# Substitutions in a minibinder against a Coemansia Nudix hydrolase domain-containing protein

Target, a Nudix hydrolase domain-containing protein from Coemansia: MLYPANELLFSAGAVVFDKARKQVLTIVSTDELRGIEEVMFPKGRIEKGESPEDAAVREVREETGARCNLWPGLMALETRYNAKVLKTKVMYWYAATLVEMGDQQLDKNEKLTIRWVDVDNADSVLSFEEDRELLRVCLCTAAANTEDTSSA

Starting design, a 68-residue minibinder: RRVRLVRALDADGEPEVEIELEREDDEDRELVVFRFPDGTERRHDARDRVRLFFRNGKVVDVRVEPAR

Computed backbone of the complex, before any changes:
Amino acid sequence: MLYPANELLFSAGAVVFDKARKQVLTIVSTDELRGIEEVMFPKGRIEKGESPEDAAVREVREETGARCNLWPGLMALETRYNAKVLKTKVMYWYAATLVEMGDQQLDKNEKLTIRWVDVDNADSVLSFEEDRELLRVCLCTAAANTEDTSSA
Amino acid sequence: RRVRLVRALDADGEPEVEIELEREDDEDRELVVFRFPDGTERRHDARDRVRLFFRNGKVVDVRVEPAR
């Protein structure tokens, strides 16, 4: 795997389902000045020498305390040029299933809480359209995998 | 001119997509090039926001938001 460090920025995150696939794990950030909650999926920068998969699992653990198993395969990939830093951002998205909850490992300046959101309500609860689109793709994949297992 | 190569891997550790940044010879345009295991290729202006969605190692949807 190649990581061209000087011209690209890499991040990874995951849509984490509970074992019943009825809820997804989100992080909630509050803008205290505006009193606004932002509800999104956990993600963060990929570190030197780290695979996107390992980064997604690590960021989920750090931001939410959850240990999870990734579903096989990438769910989404995004590229976006950031003119402020003159670099292309590459974002890796995975789906995952919860294994167990533990404690968040936040930096002292981070104020994030977690929220389990019913998949049936998630479209109205998630703050960003890109996360809503990502969830819909993950749900389609979950349905297809269930059919394969059922038809075996 | 090719600048960088980045890969996303499938469940078997094989590349799902390779990403390159290409600069045009006149340097007024950069492209993001996505190469897939079946040999197909998608090319987009580097300033576009491009989202690829996958299922079982294959692209099933592409969303492109052009730069202004």
């Amino acid at each position: 795997m190649l990581y061209p460090a000087n011209e690209l920025l890499f991040s990874a995150g995951a849509v984490v389902f509970d074992k019943a696939r009825k809820q997804v794990l989100t992080i909630v950030s509050t803008d205290e000045l505006r009193g606004i909650e932002e509800v999104m999926f956990p993600k963060g920068r990929i570190e030197k020498g780290e695979s996107p998969e390992d980064a997604a699992v690590r960021e989920v653990r750090e931001e939410t305390g959850a240990r999870c198993n990734l579903w096989p395969g990438l769910m989404a990939l995004e590229t976006r040029y950031n003119a402020k830093v003159l670099k292309t951002k590459v974002m890796y998205w995975y789906a995952a299933t919860l294994v167990e909850m533990g404690d968040q490992q936040l930096d002292k300046n981070e104020k994030l809480t977690i929220r389990w959101v019913d998949v049936d309500n998630a479209d109205s609860v998630l703050s960003f359209e890109e996360d809503r689109e990502l969830l819909r793709v993950c749900l389609c994949t979950a349905a297809a995998n269930t059919e394969d297992t059922s038809s075996a | 001119r090719r600048v960088r190569l980045v890969r996303a891997l499938d469940a078997d550790g094989e590349p799902e997509v390779e990403i390159e940044l290409e600069r045009e010879d006149d340097e007024d345009r950069e492209l993001v090039v996505f190469r897939f295991p079946d040999g197909t290729e998608r090319r987009h202006d580097a300033r576009d926001r491009v989202r690829l969605f996958f299922r079982n190692g294959k692209v099933v949807d592409v969303r492109v938001e052009p730069a202004r």

The site centers on a target strand running from Met75 to Tyr81. The binder's fifth strand pairs with it, with backbone hydrogen bonds from binder Val50, Leu52 and Phe54 to target Thr79, Leu77 and Met75, respectively. Nearby, target Leu8, Phe10, Leu74, Leu77, Val90 and Tyr92 offer largely nonpolar surface, while target Glu78, Arg80 and the helical residues Glu130 and Glu133 form a charged patch.

All structures and binding changes here are computed predictions, not laboratory measurements.

## Leu5Arg

Problem: What does Leu5Arg, a new positive charge in the binder's first strand, do?

Solution: Predicted affinity is about the same. Binder Leu5 only grazes target Pro4, and arginine only grazes target Tyr92, so the position appears peripheral. Binder Glu30 gains contact with target Pro4, to no evident benefit. The starting design stays.

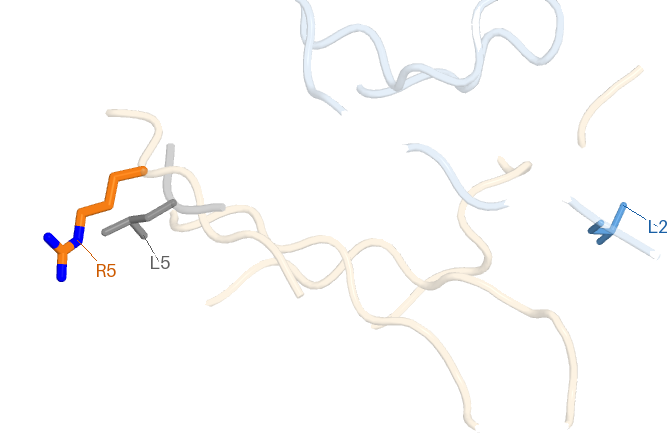
Leu5Arg near target Leu2, with the old side chain gray, the new one orange and the target residue blue. Throughout, dashed lines are the polar contacts of just the one model drawn; a bond that most other predictions lack is treated as absent in the text.

## Pro66Arg

Problem: How does Pro66Arg, in the binder's C-terminal loop, fare?

Solution: The predicted effect is neutral. Neither proline nor arginine keeps in contact with the target, and the variant is set aside.

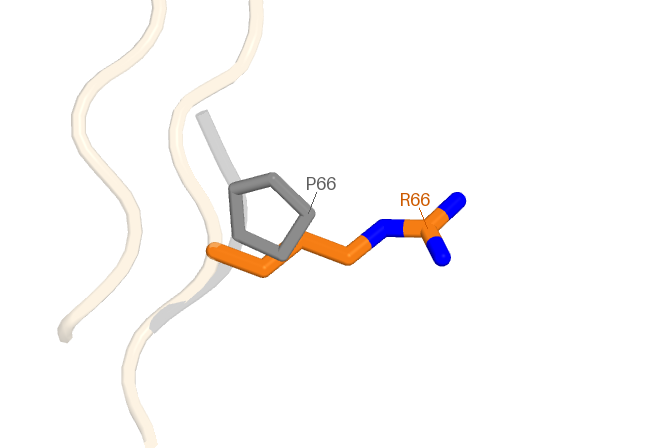
Pro66Arg, with no target residue close enough to draw.

## Arg49Glu + Leu52His + Phe54Met

Problem: What follows from Arg49Glu + Leu52His + Phe54Met along the binder's pairing strand?

Solution: The variant is disfavored by the calculation and dropped. Binder Arg49 forms salt bridges with target Glu78 and Glu130, which glutamate trades for one with target Arg80. Binder His52 and Met54 keep their backbone hydrogen bonds, but methionine rests only against target Leu74, where phenylalanine spans Leu74 to Leu77. The binder also shifts, and its Val17 meets target Leu77. Lost aromatic packing is a plausible cause, though no substitution is isolated.

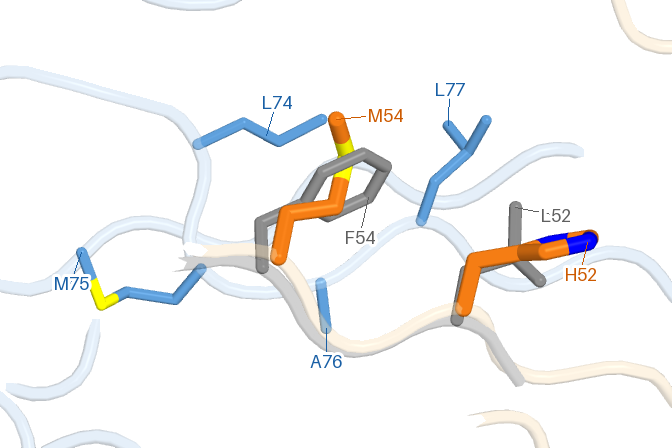
Phe54Met and Leu52His beside target Leu74, Met75, Ala76 and Leu77.

## Ala8Val + Arg49Phe + Pro66Arg

Problem: How does the binder respond to Ala8Val + Arg49Phe + Pro66Arg?

Solution: Predicted affinity is higher, making this the best design so far. Binder Phe49 lies against target Glu78, Arg80 and Glu130, giving up arginine's salt bridges but also its like-charge approach to target Arg80. An aromatic ring may suit the aliphatic stems of these side chains. In the first strand, binder Val8 brushes target Leu74 and Leu77, where alanine brushes Leu74 and Tyr92. Binder Arg51 gains contact with target Ala76, and binder Arg55 leaves target Thr141. Since Pro66Arg is neutral alone, the gain probably comes from one or both of the others.

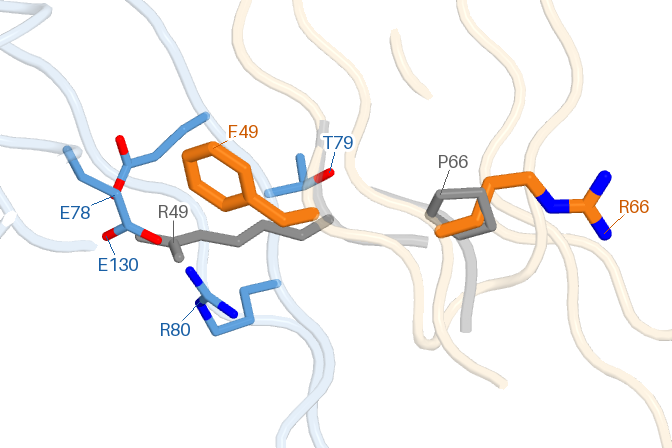
Arg49Phe and Pro66Arg, with target Glu78, Thr79, Arg80 and Glu130.

## Glu30Phe + Leu52Met + Phe54Trp

Problem: What is the effect of Glu30Phe + Leu52Met + Phe54Trp, in the binder's third and fifth strands?

Solution: The combination is expected to reduce affinity and is not kept. Binder Phe30 packs against target Tyr3, which glutamate only skims. Binder Met52 and Trp54 preserve the strand pairing, and tryptophan covers target Leu74, Ala76 and Leu77 but no longer packs against Met75. With contacts gained elsewhere too, the loss has no clear explanation.

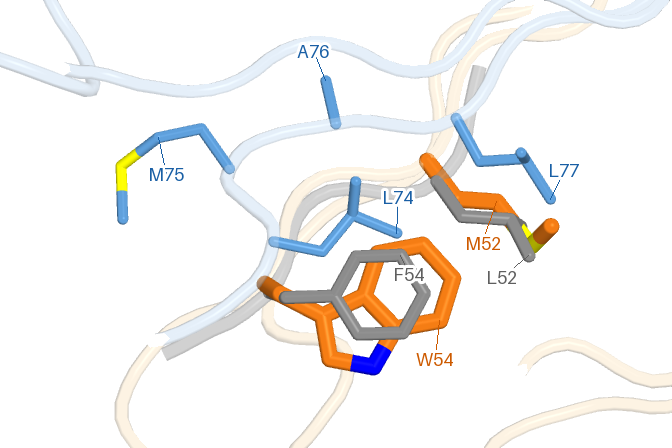
Phe54Trp and Leu52Met beside target Leu74, Met75, Ala76 and Leu77.

## Asp12Asn

Problem: Does Asp12Asn, which removes a charge from a binder loop, matter?

Solution: Predicted affinity is essentially unchanged. Neither side chain has a lasting target contact, and the binder retains Asp12.

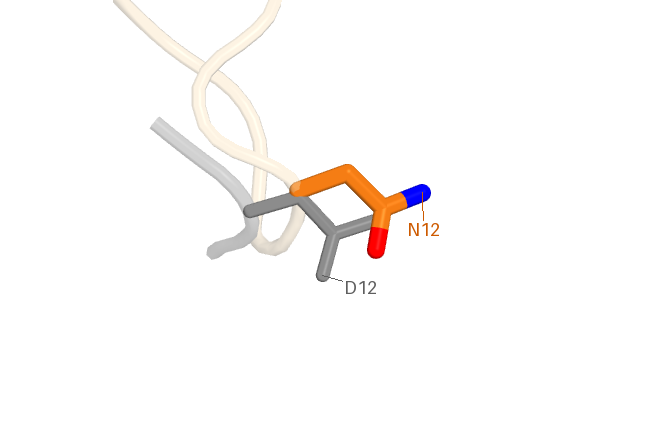
Asp12Asn, with no target residue near enough to show.

## Leu21Val

Problem: What happens when Leu21Val shortens a side chain in the binder's second strand?

Solution: The calculation has no clear preference. Binder Leu21 rests on target Leu8 and Thr88, and valine loses both, suggesting that these contacts contribute little in this design. Leucine stays.

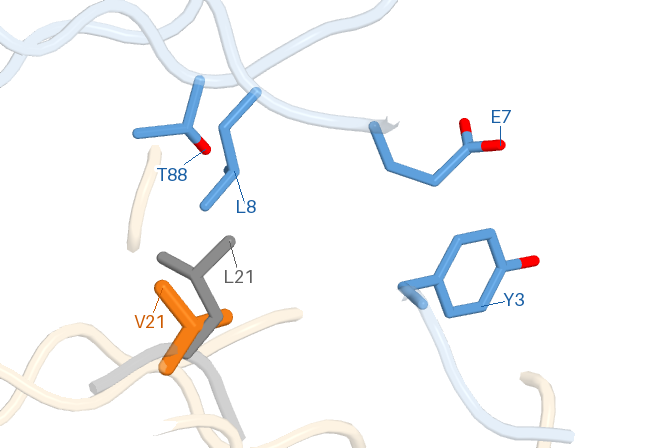
Leu21Val with target Tyr3, Glu7, Leu8 and Thr88.

## Leu52Phe

Problem: How does Leu52Phe, midway along the binder's pairing strand, fare?

Solution: The predicted effect is negative, so leucine is retained. The backbone hydrogen bond to target Leu77 persists, and binder Val8 gains contact with target Tyr92, so the contacts do not explain the result. Histidine and methionine here also occur in disfavored variants; leucine may simply fit its surroundings best.

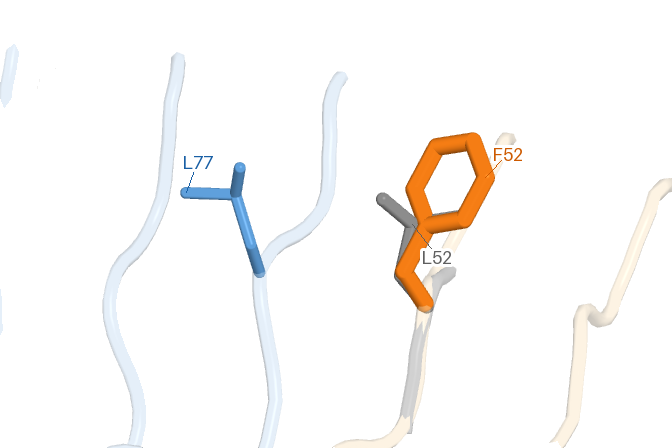
Leu52Phe beside target Leu77.

## Val3Phe

Problem: What does Val3Phe do in the binder's N-terminal loop?

Solution: Predicted affinity holds about level. Valine only brushes target Glu7, whereas phenylalanine settles against target Tyr3. The new contact brings no evident advantage, and the substitution is not adopted.

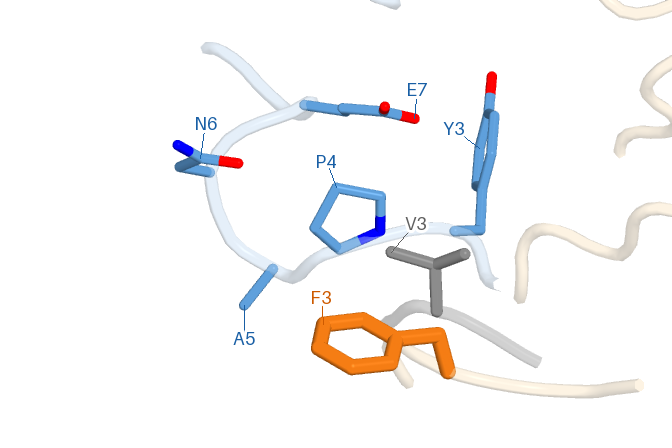
Val3Phe with target Tyr3 through Glu7.

## Arg4Trp + Phe34Asn

Problem: What comes of Arg4Trp + Phe34Asn, in the binder's N-terminal loop and third strand?

Solution: The predicted effect is neutral, and neither is kept. Binder Trp4 retains arginine's contact with target Leu8 and adds target Thr88. Binder Asn34 loses phenylalanine's contact with target Thr79, and binder Arg51 leaves target Ala76. Gains and losses may cancel, or each may be minor.

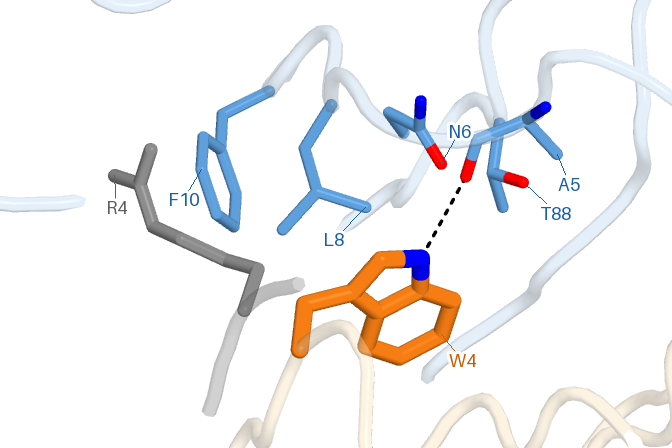
Arg4Trp with target Ala5, Asn6, Leu8, Phe10 and Thr88.

## Leu9Val + Glu16Leu

Problem: What is the effect of Leu9Val + Glu16Leu, in the binder's first two strands?

Solution: The pair is favored by the calculation and joins the best design so far. Binder position 9 has no stable target contact either way. Binder Leu16, unlike glutamate, packs against target Leu74, while binder Val8 and Ile19 gain contacts with target Tyr92 and Val90, respectively. Wider coverage of nonpolar surface is a likely reason, although neither substitution is tested alone.

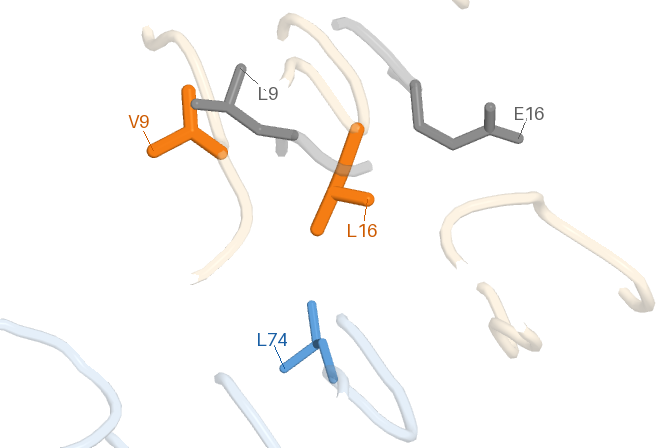
Glu16Leu and Leu9Val, with target Leu74.

## Arg2Val

Problem: Does Arg2Val, near the binder's N-terminus, change anything?

Solution: It is expected to leave affinity much as it is. Neither residue engages the target consistently in this design, and the binder keeps Arg2.

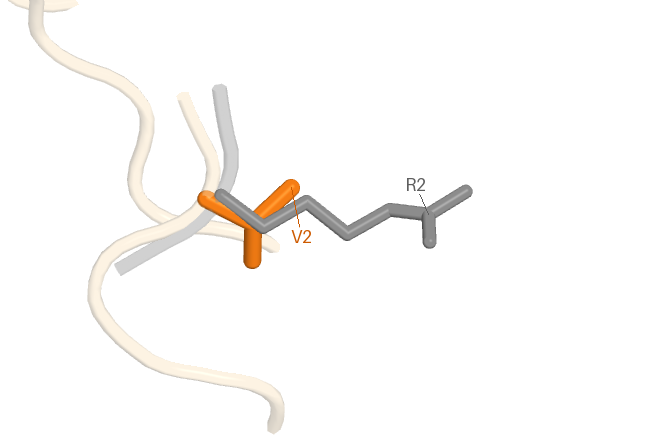
Arg2Val, with no target residue within drawing range.

## Phe34Met + Phe54Gln

Problem: How does Phe34Met + Phe54Gln, replacing two binder rings, fare?

Solution: Predicted affinity is lower, and the variant is dropped. Binder Met34 only grazes target Thr79. Binder Gln54 hydrogen-bonds to the backbone of target Leu74, but loses phenylalanine's packing against target Leu74 and Ala76 and its backbone pairing with Met75. Binder Leu16 and Ile19 also lose target Leu74 and Val90, respectively. An earlier variant tolerates losing binder Phe34, so position 54 is the likelier cause.

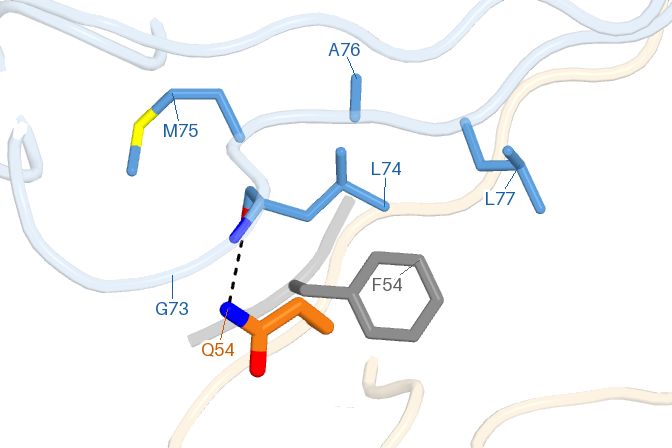
Phe54Gln with target Gly73 through Leu77.

## Arg47Ser + Phe53Ala + Phe54Glu

Problem: What follows from Arg47Ser + Phe53Ala + Phe54Glu, in and just before the binder's pairing strand?

Solution: The predicted effect is strongly negative, and none is kept. Beforehand, binder Arg47 skims target Tyr81, binder Phe53 lies against target Ala76, Glu133 and Val137, and binder Phe54 covers target Leu74 and Ala76. The variant cannot be placed reliably on the target, so its contacts are unknown. Removing both rings plausibly strips away central packing.

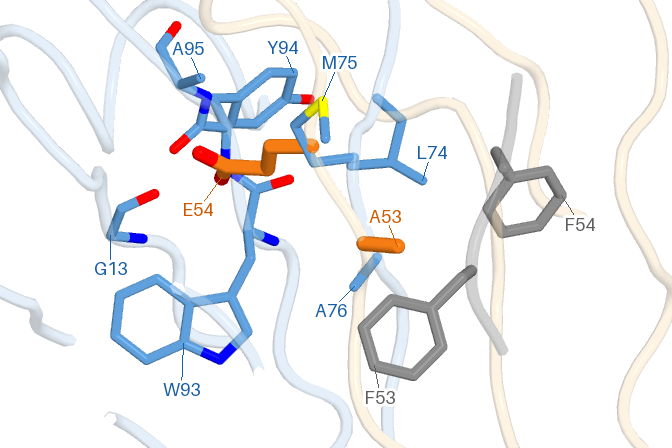
Phe54Glu and Phe53Ala, laid onto the earlier design's pose, with target residues including Leu74, Met75, Ala76 and Trp93.

## Val3Leu

Problem: What does the slightly longer side chain of Val3Leu do?

Solution: The calculation neither favors nor disfavors it. Binder Val3 contacts target Ala5 in this design, and leucine loses that contact at no apparent cost. Valine stays.

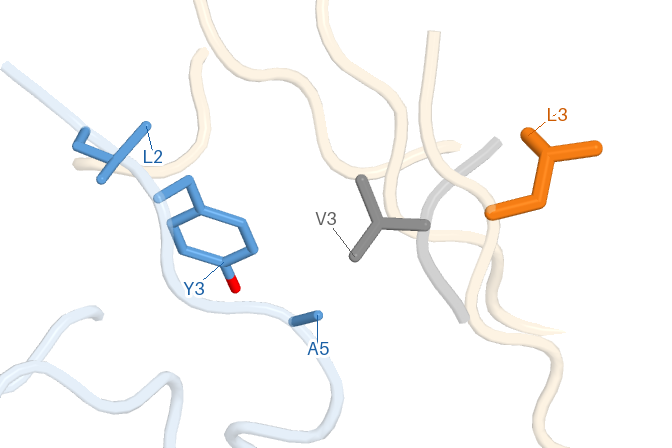
Val3Leu with target Leu2, Tyr3 and Ala5.

## Arg2Asn + Glu30Leu + Arg47Ile

Problem: What happens when Arg2Asn + Glu30Leu + Arg47Ile removes three binder charges?

Solution: Predicted affinity is similar, and the variant is set aside. Binder position 2 remains without a steady partner. Binder Leu30 and Ile47 turn glancing contacts with target Ala5 and Tyr81, respectively, into closer packing, which seems to add little.

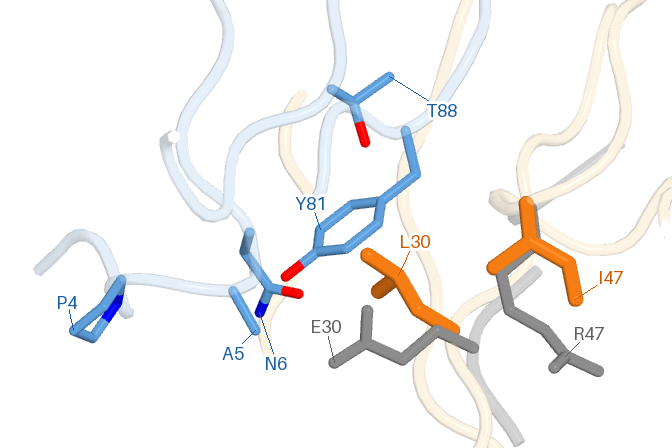
Glu30Leu and Arg47Ile, with target Pro4, Ala5, Asn6, Tyr81 and Thr88.

## Asn56Asp

Problem: Does Asn56Asp, in the loop after the binder's pairing strand, matter?

Solution: It is expected to enhance affinity and enters the best design so far. Neither side chain holds a target contact, but new ones appear elsewhere. Binder Val3 forms a backbone hydrogen bond with target Leu8 and packs against target Phe10, and binder Arg4 bonds to the backbone of target Asn6. The effect appears indirect, by a route the contacts do not reveal.

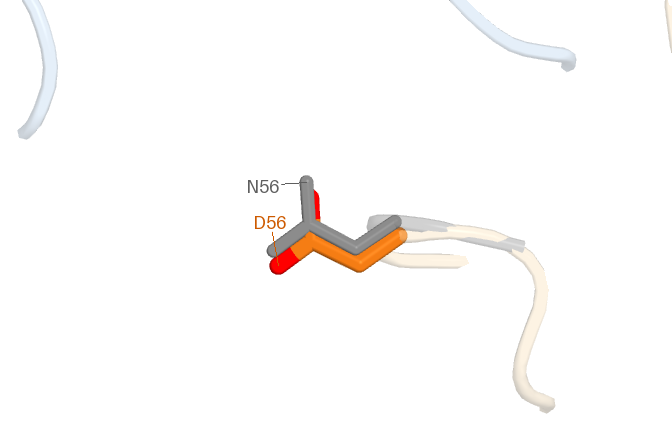
Asn56Asp, with no target residue close enough to appear.

## Leu21Val with Asp56 present

Problem: How does Leu21Val fare now that the binder also carries Val9, Leu16 and Asp56?

Solution: Predicted affinity is lower, so leucine stays. Binder Leu21 now lies against target Asn6, Glu7 and Leu8, whereas valine only brushes Asn6 and Leu8. Binder Arg2 loses target Glu7, and binder Val3 loses target Leu8 and Phe10. The same substitution is neutral in the earlier design, which suggests that leucine's reach matters once it supports these N-terminal contacts.

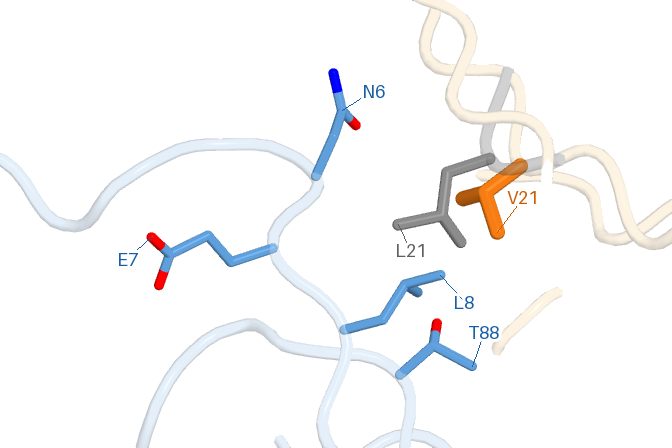
Leu21Val with target Asn6, Glu7, Leu8 and Thr88.

## What this target wants from a binder

The best design overall carries Ala8Val + Leu9Val + Glu16Leu + Arg49Phe + Asn56Asp + Pro66Arg. Its predicted affinity is far higher than the starting design's, and its interface is modelled with confidence.

Final sequence: RRVRLVRVVDADGEPLVEIELEREDDEDRELVVFRFPDGTERRHDARDFVRLFFRDGKVVDVRVERAR

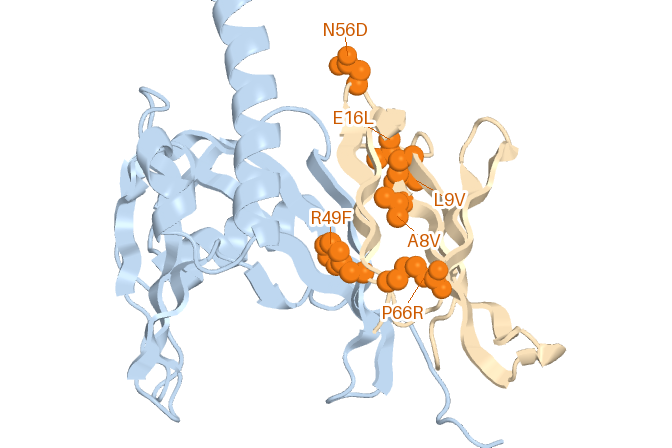
The whole final complex, with the target pale blue, the binder pale orange and side chains that differ from the start as orange spheres.

The predictions favor a binder strand whose positions 50, 52 and 54 pair with the backbone of target Thr79, Leu77 and Met75. Along it they favor leucine at 52 and phenylalanine at 53 and 54. At the charged patch, the favored design places binder Phe49 against target Glu78, Arg80 and Glu130, while binder Arg51 and Arg63 form salt bridges with target Glu133.

Beside the strand, the predictions favor aliphatic side chains at binder positions 8, 16 and 19, covering target Leu74, Leu77, Val90 and Tyr92, though their separate contributions are unresolved. They also favor binder Asp56 and Leu21, which accompany contacts between the two chains' N-terminal segments.

The substitutions to avoid are Leu52Phe, Leu21Val once those contacts form, and probably replacements of binder Phe54: every variant that changes it is disfavored, most strongly the one that also replaces binder Phe53 and Arg47. Extra nonpolar contact with target Tyr3, Ala5 or Tyr81 brings no predicted gain in the variants tried.